User: The target is a C-type lysozyme inhibitor domain-containing protein from Alteromonadales, possibly just one domain of it. Where does this nanobody sit on it?

Target: MKVYLALIAILLSLTACSDLKTSTAYQCDDESVKLNIINNSEAELIFNNKVHVLNHEKSASGNKYISEEVLFWGKGKEAMLIIAGKKRQCTKV

Starting nanobody: QVQLQESGGGLVQPGGSLRLSCAASGFTFSDALMNWVRQAPGEGREWVSSIWAGGGLRYYADSVKGRFTIARDNVKNTLYLLMDSLKSDDTAVYYCARVIFSEESDKLQDDSWGQGTQVTVSS

Model: The site lies mostly on strands, where target Leu71, Trp73, Met80 and Ile82 form a hydrophobic patch, accompanied by charged target residues such as Glu57, Lys64, Lys75 and Glu78. All structures and outcomes here are computed, not measured. Numbering is sequential along each chain, and residues belong to the binder unless marked as the target's.

User: With the start as the baseline, what does V99L do?

Model: Val99 in CDR3 rests against target Trp73 and Met80. The modelled interface is about the same with leucine. It only grazes those residues, and lost packing elsewhere may offset a new salt bridge from Asp106 to target Lys75.

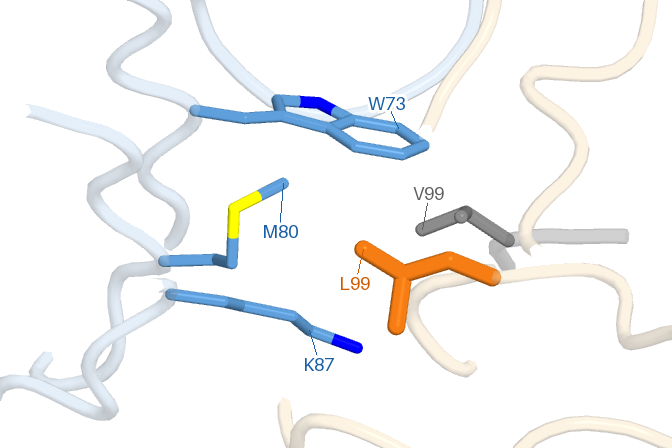
V99L near target Trp73, Met80 and Lys87, with the old side chain gray, the new one orange and target residues blue. Dashes in these pictures mark polar contacts in a single prediction; the discussion ignores those that don't recur across predictions.

User: And F101W?

Model: Phe101, also in CDR3, leans on target Lys75. Again the modelled interface holds level. Tryptophan adds contact with target Glu78 while Leu108 leaves target Ala79, perhaps an even trade.

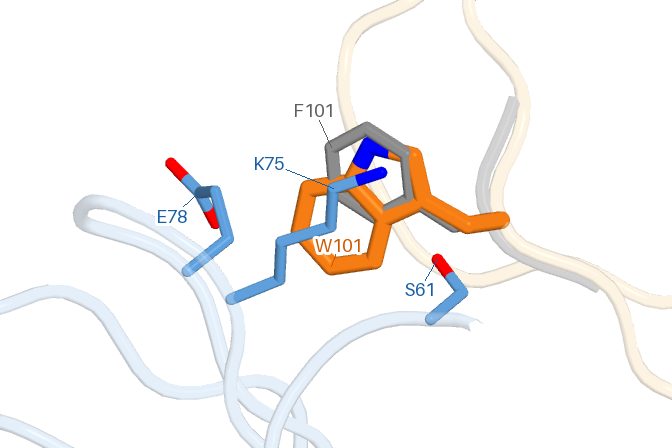
F101W with target Ser61, Lys75 and Glu78.

User: What about F101D?

Model: This replaces the same ring on target Lys75, and the modelled interface deteriorates sharply. No reliable pose emerges. Since tryptophan is tolerated, the position probably needs a broad packing surface more than an opposite charge.

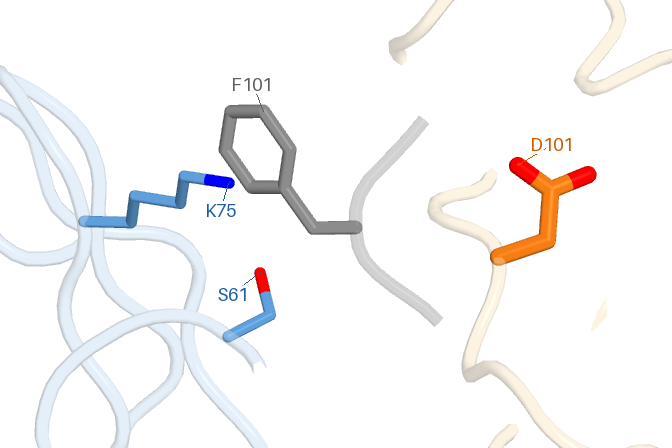
F101D laid onto the earlier pose, beside target Ser61 and Lys75.

User: How does Y59H fare?

Model: Tyr59 in CDR2 hydrogen-bonds to the backbone of target Ser67 and contacts target Glu69, Val70, Leu71 and Ile82. With histidine the modelled interface deteriorates. The pose is uncertain, but a smaller, more polar ring may be unable to do both jobs.

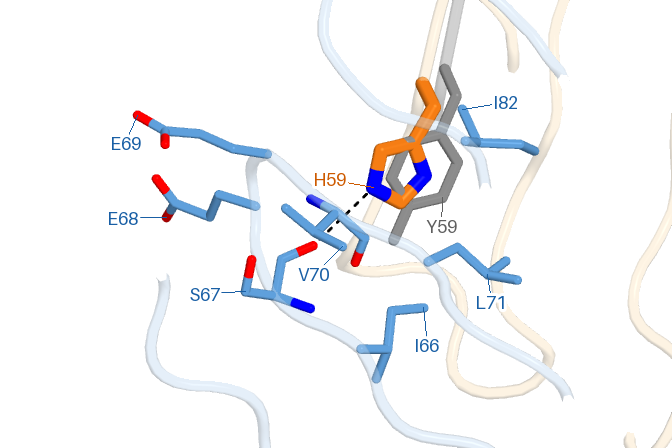
Y59H among target Ser67, Glu69, Val70, Leu71 and Ile82.

User: What happens with L108V?

Model: Leu108 in CDR3 touches target Trp73, Ala79 and Met80. The modelled interface improves, making this the baseline. Valine keeps target Trp73 and Met80 and gains nothing, so the contacts do not explain the benefit.

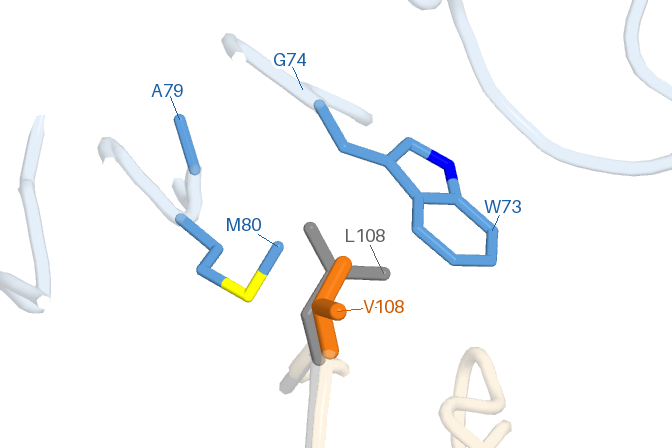
L108V with target Trp73, Ala79 and Met80.

User: And G55S?

Model: Gly55 in CDR2 has no steady target contact. The mutation leaves the modelled interface essentially unchanged and is not kept. Serine brushes target Ile66 and Phe101 reaches target Trp73, apparently to little effect.

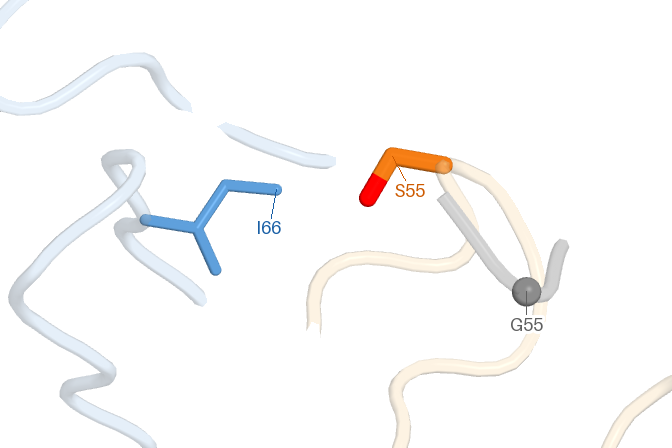
G55S near target Ile66, with the old binder laid onto the new pose.

User: What does K107L do?

Model: Lys107 in CDR3 lies against target Glu78. The modelled interface deteriorates greatly, leaving no dependable pose. Losing a positive charge beside that carboxylate is a likely cause.

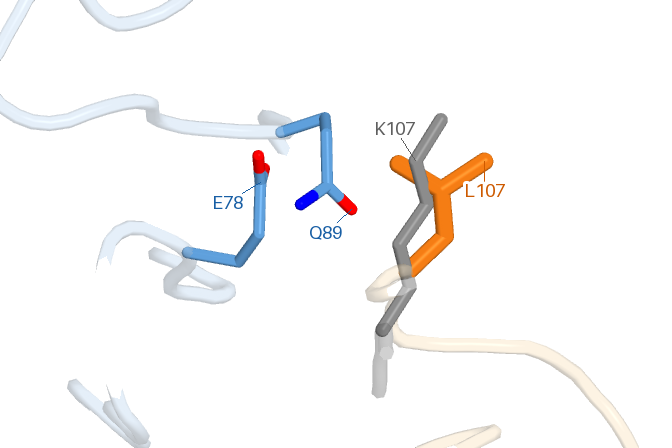
K107L with target Glu78 and Gln89.

User: What about R58K and Y59K together?

Model: In CDR2, Arg58 skims target Glu68, while Tyr59 retains its packing and now bonds to the backbones of target Ser67 and Val70. The pair makes the modelled interface deteriorate severely, and the binder cannot be placed with confidence. The histidine round makes tyrosine loss a suspect, though neither mutation is isolated here.

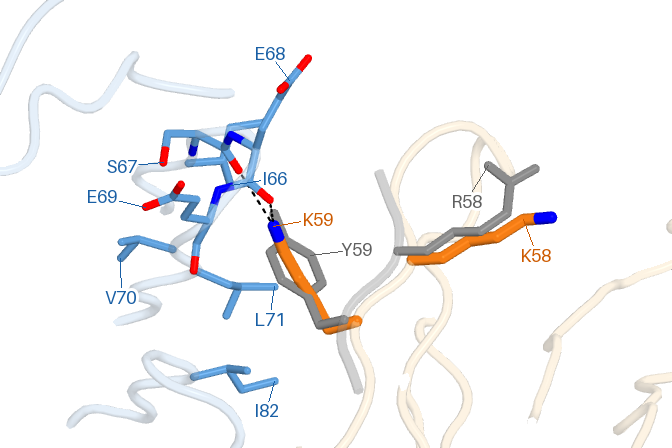
R58K and Y59K near target Ser67, Glu68, Val70 and Leu71.

User: And W52N with L57R?

Model: Both sit in CDR2. Trp52 covers target Glu57, Lys64, Ile66 and Leu71, and Leu57 meets target Ile66, Ser67 and Glu68. The modelled interface deteriorates steeply, with no trustworthy pose. Removing two hydrophobic side chains around target Ile66 may be responsible.

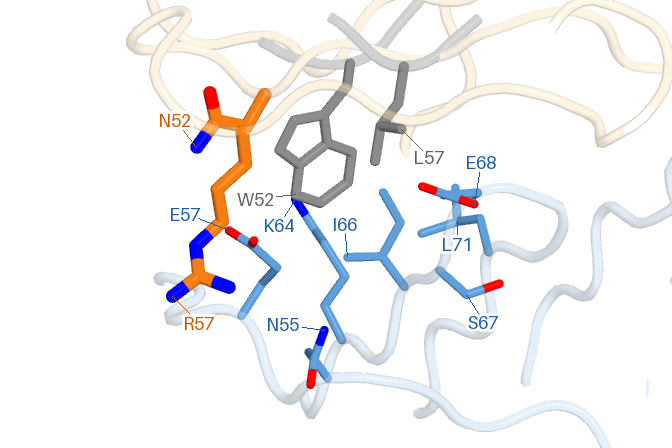
W52N and L57R with target Glu57, Lys64, Ile66, Glu68 and Leu71.

User: How about W52D with V108P?

Model: Trp52 has those same contacts, and Val108 sits on target Trp73 and Met80. This time the modelled interface improves, and both mutations enter the baseline. Asp52 has no steady partner, while Pro108 contacts target Ala79, Met80 and Gln89. Phe101 gains target Trp73 and Gly74, and Asp106 settles against target Lys75. Proline restricts the backbone and may shape CDR3 favorably, but the credit cannot be divided.

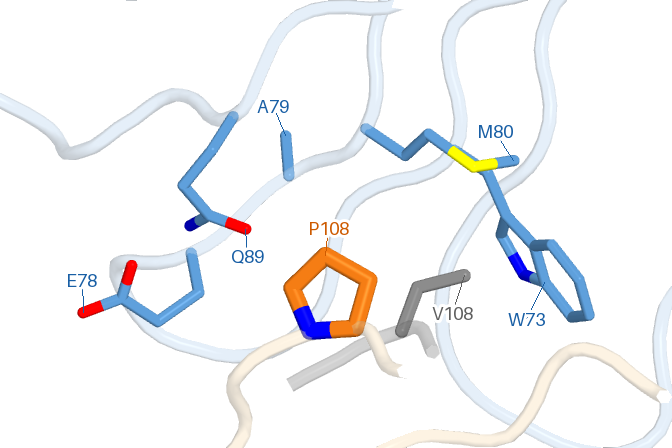
V108P with target Trp73, Ala79, Met80 and Gln89.

User: What does V99G do?

Model: Val99 still rests on target Trp73 and Met80. Without its side chain, the modelled interface deteriorates sharply. Glycine makes no lasting contact, and a salt bridge from Asp106 to target Lys75 disappears. A gap over the hydrophobic patch and a looser loop are plausible reasons.

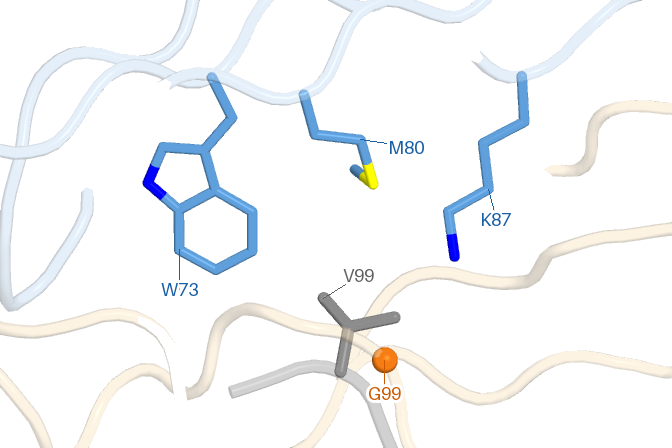
V99G near target Trp73, Met80 and Lys87.

User: And D110S?

Model: Asp110 in CDR3, salt-bridged to target Lys87 at the start, only grazes it in this baseline. The modelled interface deteriorates. Serine has no steady partner, Leu57 leaves target Glu68, and Asp106 loses its bridge to target Lys75. The negative charge may help even at a distance.

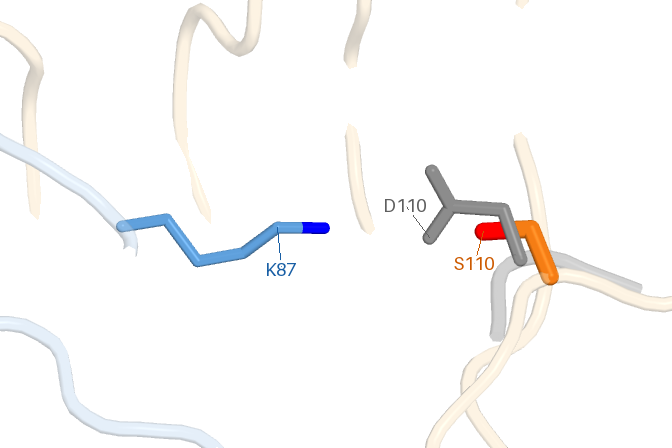
D110S beside target Lys87.

User: What about S105H?

Model: Ser105 in CDR3 lightly touches target Glu78. Histidine makes the modelled interface deteriorate. It finds no stable contact, and Pro108 loses target Gln89, so its bulk may disturb the loop.

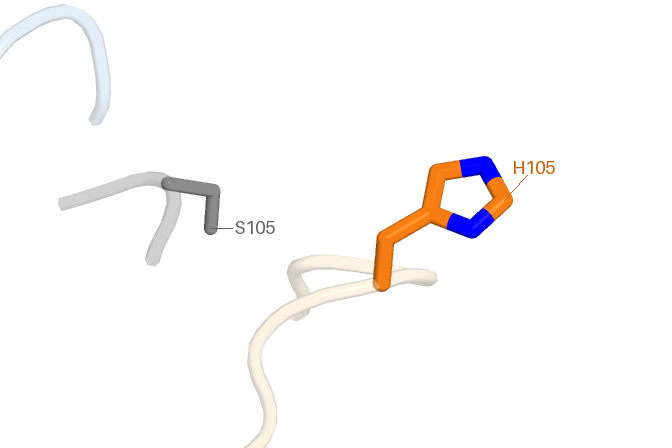
S105H, with the old binder laid onto the new pose.

User: How do L33A and P108F fare together?

Model: Leu33 in CDR1 contacts target Leu71 and Trp73, and Pro108 contacts target Ala79, Met80 and Gln89. The modelled interface stays about level, so the baseline stands. Ala33 keeps only target Trp73, while Phe108 spreads over target Trp73, Lys75, Ala79 and Met80. Leu57 and Phe101 lose some packing, so gains and losses may cancel.

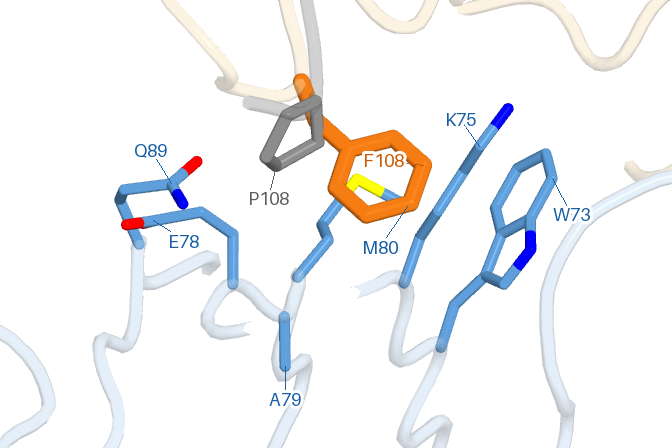
P108F with target Trp73, Lys75, Ala79 and Met80.

User: What does G55S do on this baseline?

Model: Gly55 still lacks a steady partner. Now the modelled interface improves, and serine is carried forward. Ser55 makes a backbone hydrogen bond with target Glu57. Asp52 gains a salt bridge to target Lys64 and contact with target Leu71, although Asp106 loses its bridge. Serine was neutral earlier, so its value seems to depend on the intervening mutations, plausibly nearby Asp52.

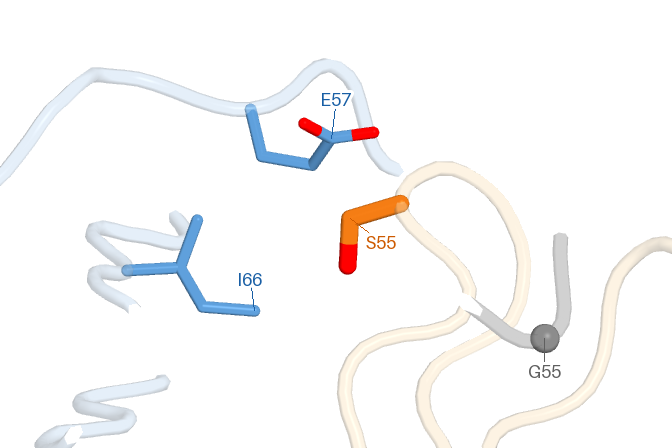
G55S near target Glu57 and Ile66, with the old binder laid onto the new pose.

User: And P108F alone?

Model: Pro108 still meets target Ala79, Met80 and Gln89. There is no real change in the modelled interface, and proline stays. Phenylalanine covers target Trp73, Gly74, Lys75, Ala79 and Met80, but seems mainly to take over contacts from Phe101 and Asp106.

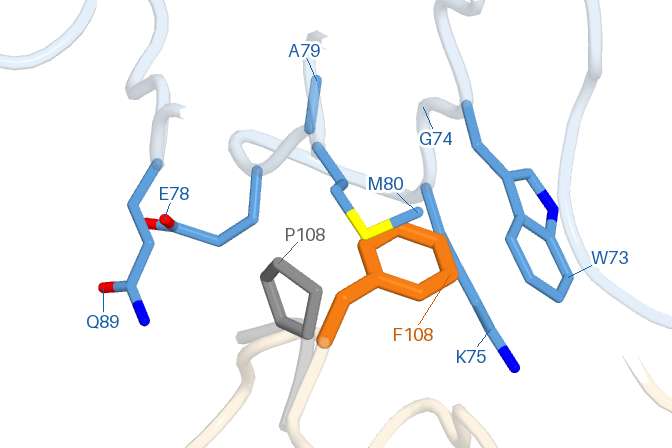
P108F with target Trp73, Gly74, Lys75, Ala79 and Met80.

User: What about L33F with D52W?

Model: Leu33 touches target Leu71, Trp73 and Met80. Asp52 pairs with target Lys64 and touches target Leu71, close to the like charge of target Glu57. The modelled interface deteriorates greatly. Phe33 adds target Ile82, but Trp52 merely rests on target Lys64, and Ser55 loses its hydrogen bond. A broken polar network or crowding at position 33 could be responsible.

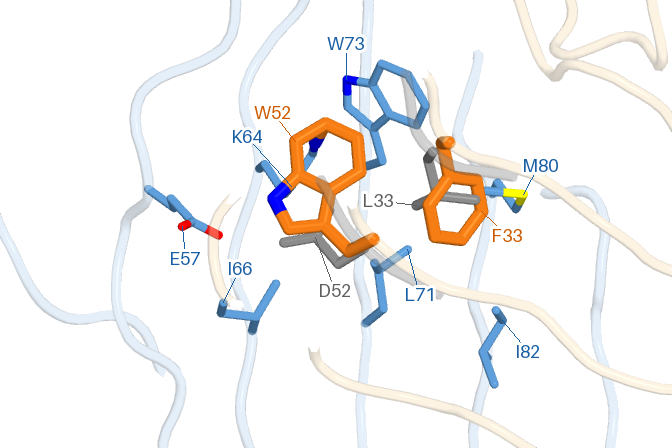
L33F and D52W with target Glu57, Lys64, Leu71, Trp73, Met80 and Ile82.

User: And S55Y?

Model: Ser55 has its backbone hydrogen bond with target Glu57. The modelled interface is much the same, so serine remains. Tyrosine makes no steady contact, but Tyr59 gains a bond to the backbone of target Val70, which may compensate.

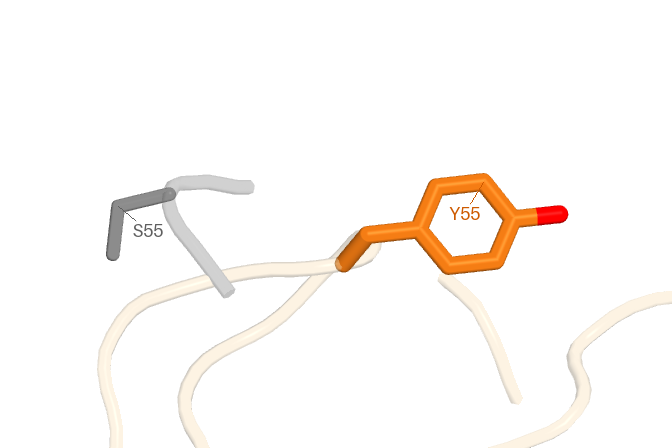
S55Y, with the old binder laid onto the new pose.

User: What does Y59R do?

Model: Tyr59 bonds to the backbone of target Ser67 and lies against target Glu69, Val70, Leu71 and Ile82. With arginine, the modelled interface deteriorates. It bonds to the backbones of target Ser67 and Val70 but packs only against target Leu71 and Ile82, and Asp52 and Leu57 lose hydrophobic contacts. Hydrogen bonding apparently cannot replace the ring's fit.

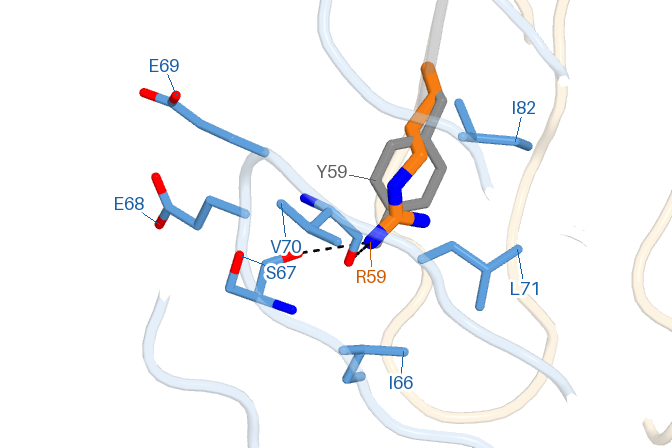
Y59R among target Ser67, Glu69, Val70, Leu71 and Ile82.

User: Which design is best overall?

Model: The one carrying W52D, G55S and L108P relative to the start. Its modelled interface is greatly improved and confidently predicted.

Final nanobody: QVQLQESGGGLVQPGGSLRLSCAASGFTFSDALMNWVRQAPGEGREWVSSIDAGSGLRYYADSVKGRFTIARDNVKNTLYLLMDSLKSDDTAVYYCARVIFSEESDKPQDDSWGQGTQVTVSS

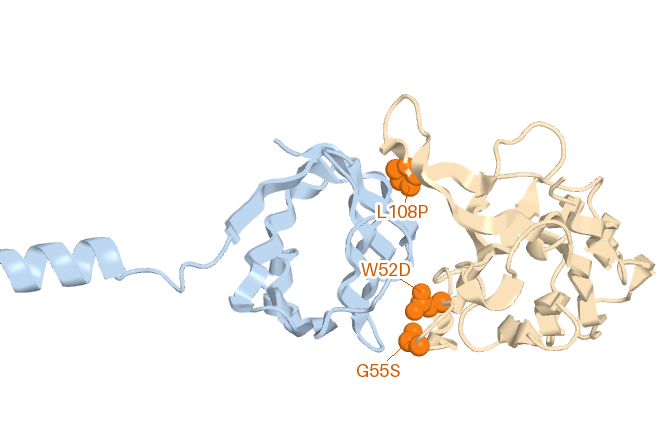
The final complex, with the target pale blue, the binder pale orange and side chains that differ from the start as orange spheres.

User: What does this target want from a binder?

Model: The predictions favor hydrophobic cover over target Leu71, Trp73, Met80 and Ile82, with tyrosine at binder position 59, an aliphatic side chain at 99 and an aromatic ring at 101. Position 108 accommodates proline or phenylalanine, and valine outperforms leucine there. Leu33, Leu57 and framework Trp47 add packing, and framework Asp62 bonds backbone to backbone with target Gly85, though none is tested alone.

Around that patch, they favor Lys107 pairing with target Glu78, aspartate at 110, a small serine at 105, and Asp52 facing target Lys64 with serine or tyrosine at 55. They argue against replacing Tyr59 with histidine or a basic residue, and against glycine at 99, aspartate at 101 or leucine at 107. The pairs W52N with L57R and L33F with D52W are also predicted to be costly.